# Side-chain replacements in a minibinder against an archaeal gamma-butyrobetaine hydroxylase-like domain

The starting design is an 80-residue minibinder modelled with its first helix and first strand against a largely β-stranded surface of its target, an archaeal gamma-butyrobetaine hydroxylase-like N-terminal domain-containing protein. All structures and binding effects described here are computed, not measured, and may be mistaken.

Target sequence: MDASDSLTDLERGKEDCVMRFADDQAFRVDYLEIRLTCPCAKCGPRQENEQRIIEFREEVMRLRLDKPKAELVGRYGLRFSWPSGCSSGIFSFPLLRGVCEEKGTLLG

Starting design: VEKRIKRAENALKNNGYDGYRFHKNAYVDASYDPEKGIVIATFEGDLSDKIAKKYGIKKGKEVEVSMEKFKKILREILLQ

Predicted structure:
């Protein structure tokens, strides 16, 4: 199905969330890990090598990321409204699926 | 439909909080107060005007409803 990567459910916990996709696979993933993949123009360069990622992670760990609001963007992604820090990034569903597969825990 | 409603109920009761994507890009942000037995919900996105009017929902504004009423609203959203 061409929409198998679409997010169908988001269950927000305090520091993590459960993301369920159209193929009915669900993952638990920390907000920190999602935030570290932010694709916006300010965050993209912070992810280009291990040294920058270490520095970026240290900065992001100081942010309040709990219980963000989530807003659908079209039919292809989410914008999170983080309690602190920049919230301008739009996380496509394929990006979120990738974060879940790499850093999350498959449920069920 | 009933499986998704049950998952939402369990998440609210277990975590006290649930954000949830629904059919046709309707979205709900909800939490559960077990001492009062109420769900505190904000409905957003492409919630149909018919459902909003039926249940007195103003998009982006918090409403307090019983768990059973919350489940009823979710069912209508999923079936629209």
């Amino acid at each position: 199905m061409d929409a198998s990567d679409s997010l169908t459910d988001l269950e927000r916990g305090k520091e993590d969330c459960v993301m369920r996709f159209a193929d009915d696979q669900a993952f638990r993933v920390d907000y920190l890990e999602i935030r570290l993949t932010c694709p916006c123009a300010k965050c993209g360069p912070r992810q280009e090598n291990e040294q920058r990622i270490i520095e970026f992670r240290e900065e992001v760990m100081r942010l309040r990321l709990d219980k963000p609001k989530a807003e659908l963007v079209g039919r292809y992604g989410l914008r999170f409204s983080w309690p602190s820090g920049c919230s301008s990034g739009i996380f496509s569903f394929p990006l979120l699926r990738g974060v879940c597969e790499e850093k999350g825990t498959l449920l069920g | 439909v009933e499986k998704r409603i049950k998952r939402a109920e369990n998440a609210l009761k277990n975590n006290g909080y649930d954000g949830y994507r629904f059919h046709k890009n309707a979205y709900v942000d909800a939490s559960y107060d077990p001492e009062k037995g109420i769900v505190i919900a904000t409905f957003e996105g492409d919630l149909s005007d018919k459902i909003a009017k039926k249940y007195g929902i103003k998009k982006g504004k918090e409403v307090e409803v019983s768990m059973e009423k919350f489940k009823k609203i979710l069912r209508e959203i999923l079936l629209q």

On the binder's first helix, R4 forms a salt bridge with target D9 and a hydrogen bond to the backbone of target T8. Binder R7 lies against target R20 despite their like charges, and binder A11 rests on target E11. In the following loop, Y17 contacts target R12. On the first strand, Y20 pairs its backbone with target L10, and R21 leans on target D9. From the second strand, D29 forms a salt bridge with target R12.

Each mutant is made from, and compared with, the best design so far, called the incumbent.

## 1. R7K

R7K underperforms the starting design in silico. The arginine lies against target R20, whereas the lysine mutant cannot be placed reliably. Since the charge is unchanged, the flat guanidinium group, which can stack on another arginine, may be what matters.

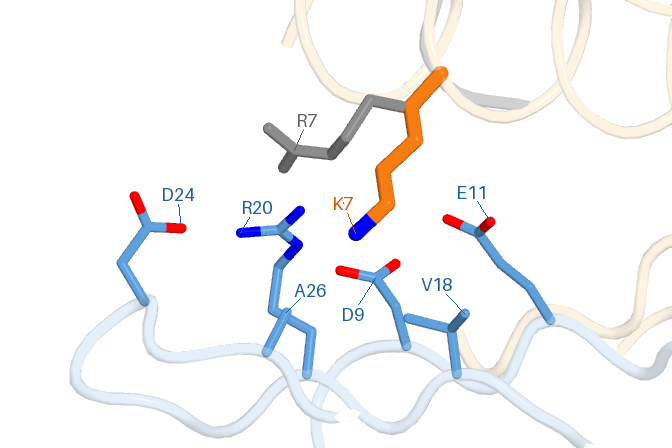
R7K overlaid on the incumbent's pose near target R20 and D24, with the old side chain gray, the new one orange and target residues blue. In every panel, a dashed line is a polar contact in that particular model; the text goes by what most predictions agree on, which may be fewer bonds.

## 2. A11Y

A11Y is predicted to impair binding. Alanine's methyl group rests on target E11, and with tyrosine the binding geometry becomes uncertain. This face of the helix may have little room for a ring.

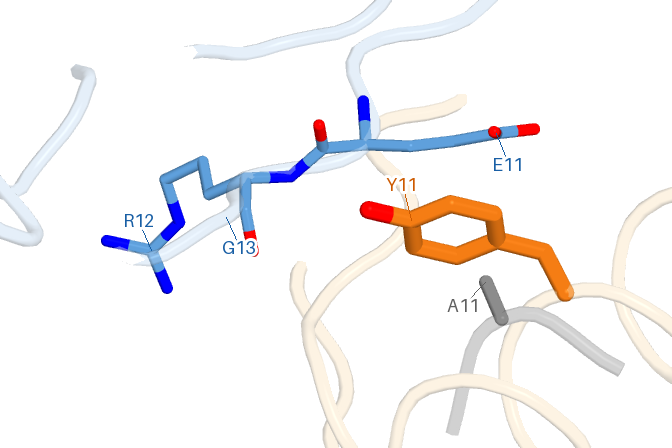
A11Y beside target E11, R12 and G13.

## 3. Y20M

The Y20M mutant is predicted to bind more tightly and becomes the incumbent. Methionine keeps the backbone hydrogen bond to target L10 and adds packing against target L10 and A70, while binder R21 gains contact with target E11. A flexible, nonpolar chain probably fits this hydrophobic patch better than a rigid phenol.

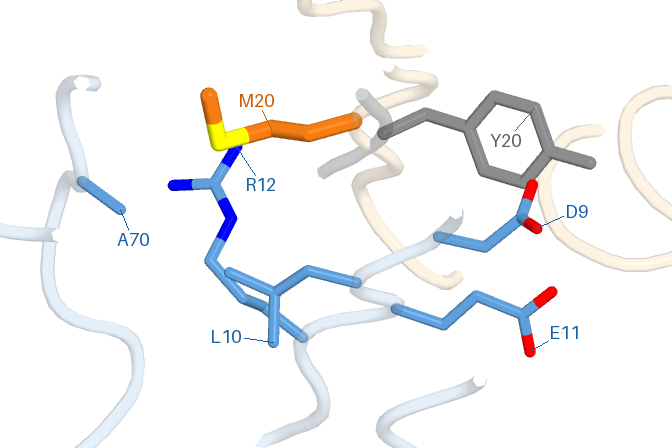
Y20M with target L10 and A70.

## 4. R7M

With R7M, predicted binding is much weaker. In the new incumbent, R7 both touches target R20 and forms a salt bridge with target D24. Methionine is long but cannot pair with the aspartate, which may explain why no dependable pose emerges.

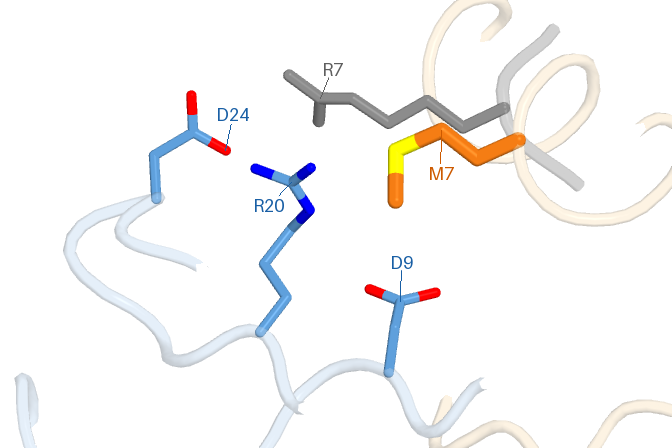
R7M near target D9, R20 and D24.

## 5. R7Q

R7Q underperforms by a wide margin in silico, and its placement is uncertain. Glutamine can donate hydrogen bonds, but its shorter, neutral side chain seems a poor substitute for arginine against target R20 and D24.

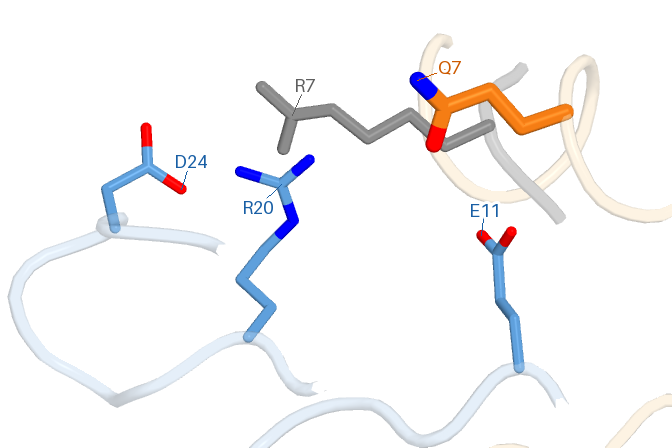
R7Q with target E11, R20 and D24.

## 6. A11H

A11H is predicted to be harmful. Histidine keeps alanine's contact with target E11 and adds a hydrogen bond to it. Elsewhere, binder D18 gains a salt bridge with target R12, while binder R21 loses its packing against target E11. These contacts do not clearly explain the decline, although both rings tried here may crowd their neighbours.

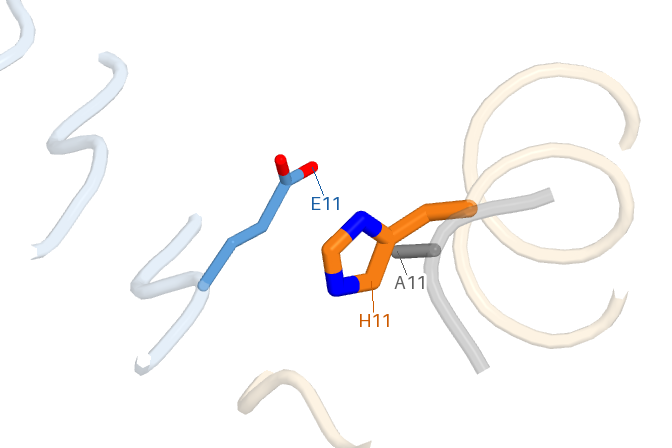
A11H beside target E11.

## 7. R4E

R4E is predicted to impair binding severely. Arginine engages target D9 and the backbone of T8, whereas the mutant has no reliable pose. Glutamate cannot donate the hydrogen bond and would probably repel the aspartate.

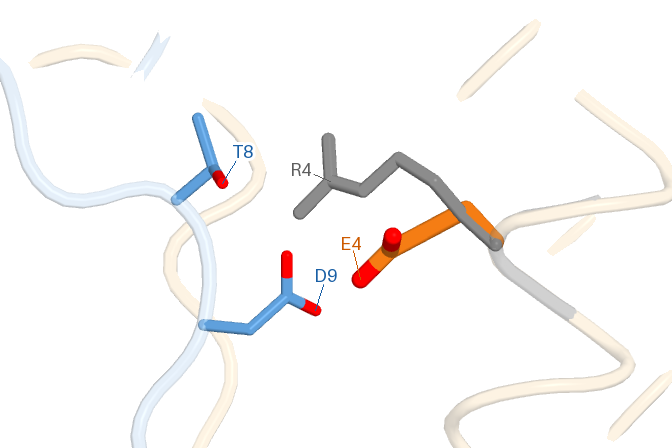
R4E overlaid on the incumbent's pose, with target T8 and D9.

## 8. R7E+F22L

Predicted binding is far weaker for R7E+F22L, which cannot be positioned with confidence. R7E reverses the charge facing target D24. F22L removes a first-strand ring that lies among target L7, T8, D9, L10, L72 and L78, at a position whose backbone pairs with T8. Either replacement could be responsible, and this mutant does not separate them.

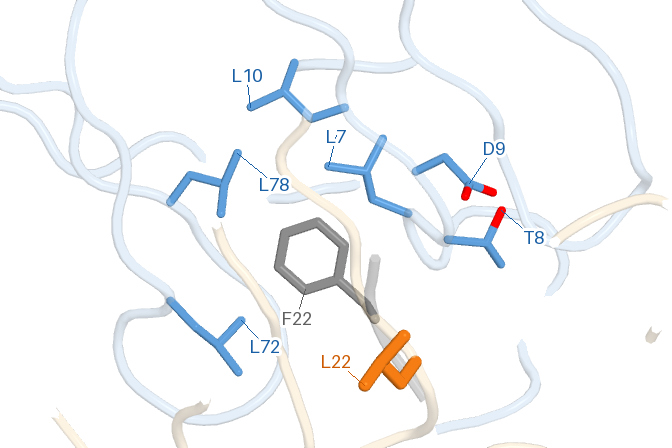
F22L overlaid on the incumbent's pose among target L7, L10, L72 and L78.

## 9. R7E

R7E alone also underperforms heavily in silico, again without a trustworthy pose. Glutamate might be expected to suit target R20, but losing arginine's packing and facing target D24 with a like charge apparently cost more. This replacement suffices for a large decline, so the effect of F22L remains unknown.

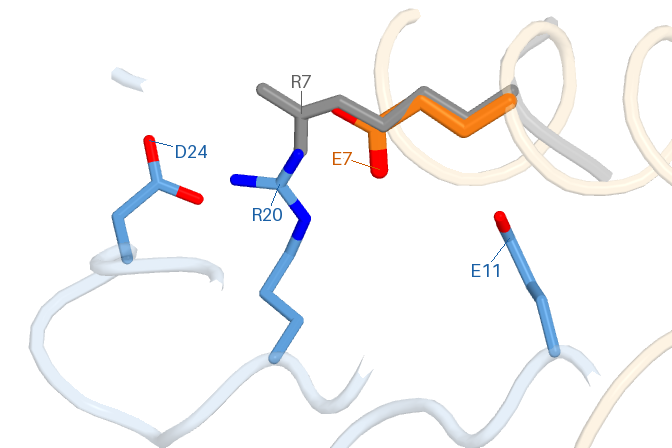
R7E overlaid on the incumbent's pose near target E11, R20 and D24.

## 10. D29E

The D29E mutant is predicted to bind more weakly. The salt bridge with target R12 survives, and binder K3 gains one with target D24, but binder A11 and R21 no longer rest against target E11. The extra methylene may preserve the ion pair at the price of shifting the binder.

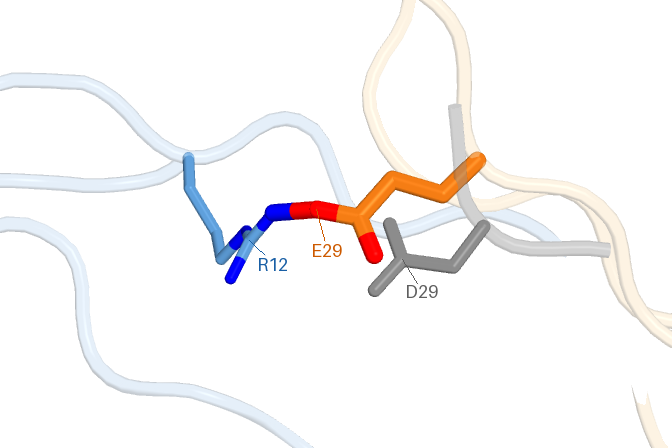
D29E with target R12.

## 11. R7K

R7K, now made alongside Y20M, is predicted to be very harmful. The arginine's contacts with target R20 and D24 give way to an uncertain pose. Lysine could in principle pair with the aspartate, so arginine's reach and shape appear to matter beyond its charge.

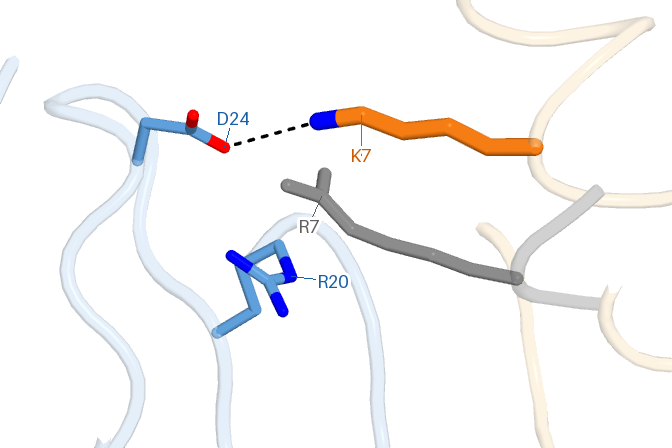
R7K beside target R20 and D24.

## 12. D18T

D18T greatly weakens predicted binding. On the binder's first strand, D18 pairs its backbone with target R12 and forms a salt bridge with target K67. The mutant's placement is unresolved, but losing that charge pair is a plausible cause, and threonine's branching may also disturb the local fit.

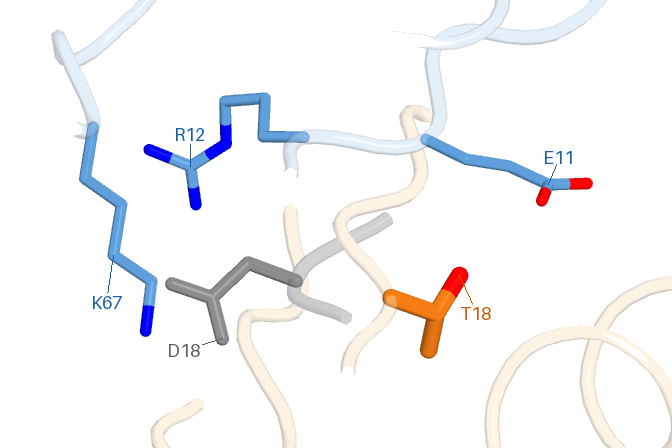
D18T with target E11, R12 and K67.

## 13. R4A

R4A underperforms the incumbent in silico. Alanine makes no lasting contact in place of arginine's bonds to target T8 and D9. Binder D18 also loses its salt bridge with target K67, and binder R21 its packing against target E11. The decline is milder than with R4E, consistent with removing an attraction without adding a repulsion.

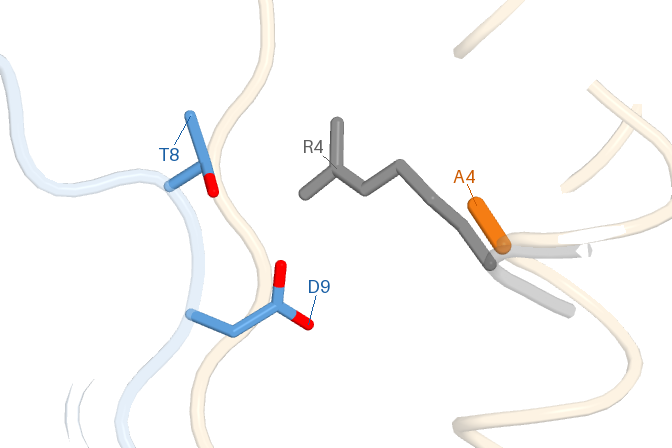
R4A near target T8 and D9.

## 14. F22H

The F22H mutant is predicted to bind far more weakly. Phenylalanine nestles among target L7, L10, L72 and L78, while histidine yields no convincing arrangement. Its smaller, polar ring is probably ill suited to burial among leucines.

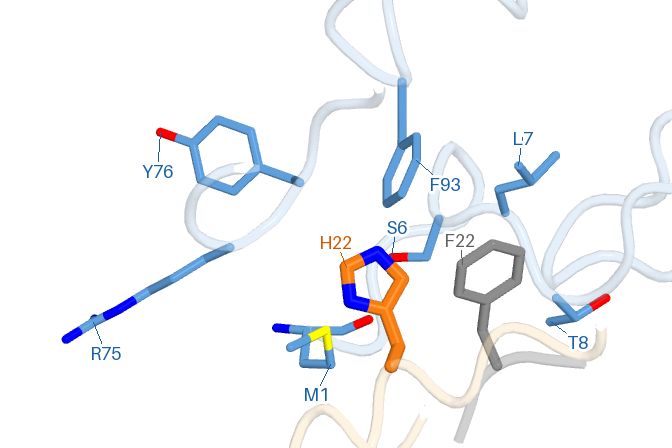
F22H overlaid on the incumbent's pose, with target L7, T8, R75, Y76 and F93.

## 15. Y17R

Y17R is predicted to improve binding and joins Y20M in the incumbent. Like tyrosine, arginine lies along target E11, R12 and G13, but it adds a salt bridge with target D16 and hydrogen bonds to the backbones of E11 and D16. Binder G16 gains a backbone hydrogen bond to target K67, while binder F22 loses contact with target D9. The guanidinium group probably anchors the loop by engaging both an acid and backbone carbonyls.

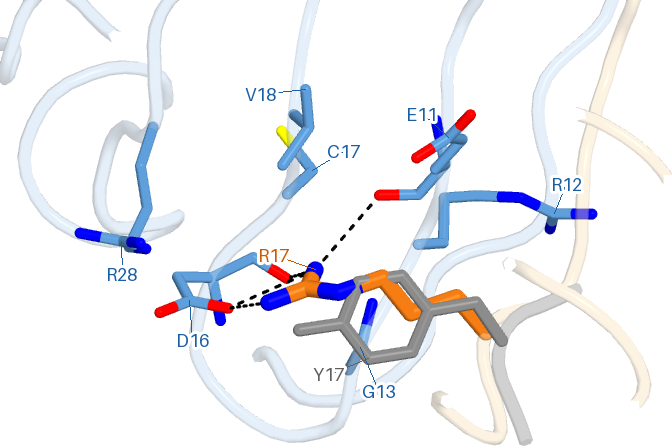
Y17R with target E11, R12, G13 and D16.

## 16. G19H

G19H is predicted to be strongly harmful. Glycine, on the first strand, only grazes target L10 and E11, and the mutant has no well-defined pose. A bulky ring here may disrupt the backbone pairing made by binder D18 and M20 on either side.

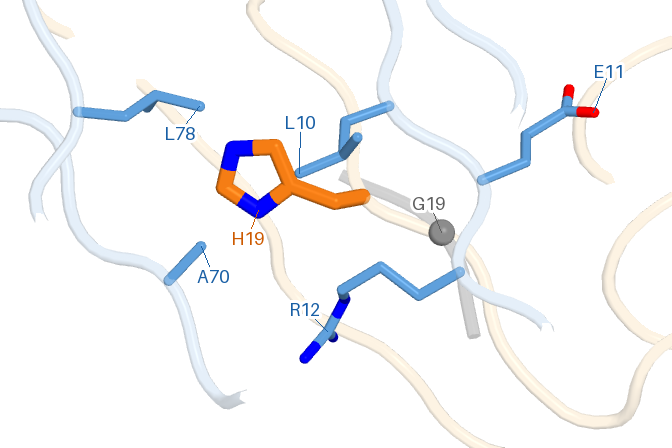
G19H overlaid on the incumbent's pose near target L10, E11 and R12.

## 17. G19V+R21I

G19V+R21I outperforms the incumbent in silico, and both replacements are kept. Valine, like glycine, only brushes target L10 and E11. Isoleucine gives up arginine's packing and salt bridges with target D9 and E11 and scarcely reaches T8 and D9, while binder D18 gains packing against target R12. The contacts do not readily explain the gain. Both new residues are β-branched and may stabilize the strand, but neither can be credited alone.

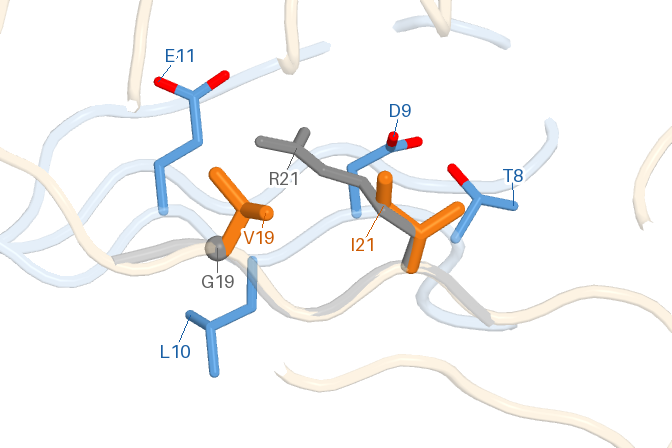
G19V+R21I alongside target T8, D9, L10 and E11.

## The resulting design and what the predictions favor

The best design overall carries Y17R+G19V+Y20M+R21I and is predicted to bind far more tightly than the starting design, with a confidently modelled interface.

Final design: VEKRIKRAENALKNNGRDVMIFHKNAYVDASYDPEKGIVIATFEGDLSDKIAKKYGIKKGKEVEVSMEKFKKILREILLQ

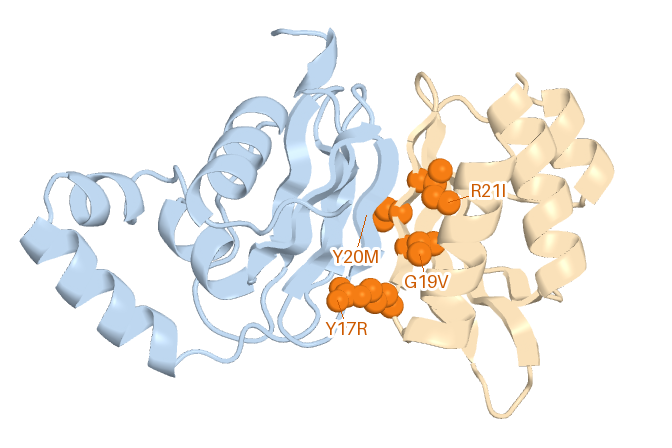
The final complex, with the target pale blue, the binder pale orange and the side chains that differ from the start as orange spheres.

The predictions favor a binder strand that pairs with the target's backbone, joining binder positions 18, 20 and 22 to target R12, L10 and T8. The preferred side chains are aspartate at 18 for target K67, a flexible hydrophobic methionine at 20 for target L10 and A70, and phenylalanine at 22 for target L7, L72 and L78. Between them, valine at 19 and isoleucine at 21 are favored as a pair, although they hardly touch the target.

Around this strand, the predictions favor arginine at binder position 4 for target T8 and D9, at 17 for target D16 and the nearby backbone, and at 7 against target R20. Binder R7 also reaches target D24 in some models, though not in the final one. A small alanine at 11 and a short acid at 29 suit target E11 and R12. Binder N25 and Y27 contact target R75 and L72, but their preferences are untested.

The predictions argue against removing or reversing the charge at binder position 4, exchanging R7 even for lysine, and placing rings at 11 or 19. They also disfavor a neutral threonine at 18, a polar ring at 22 and a longer acid at 29.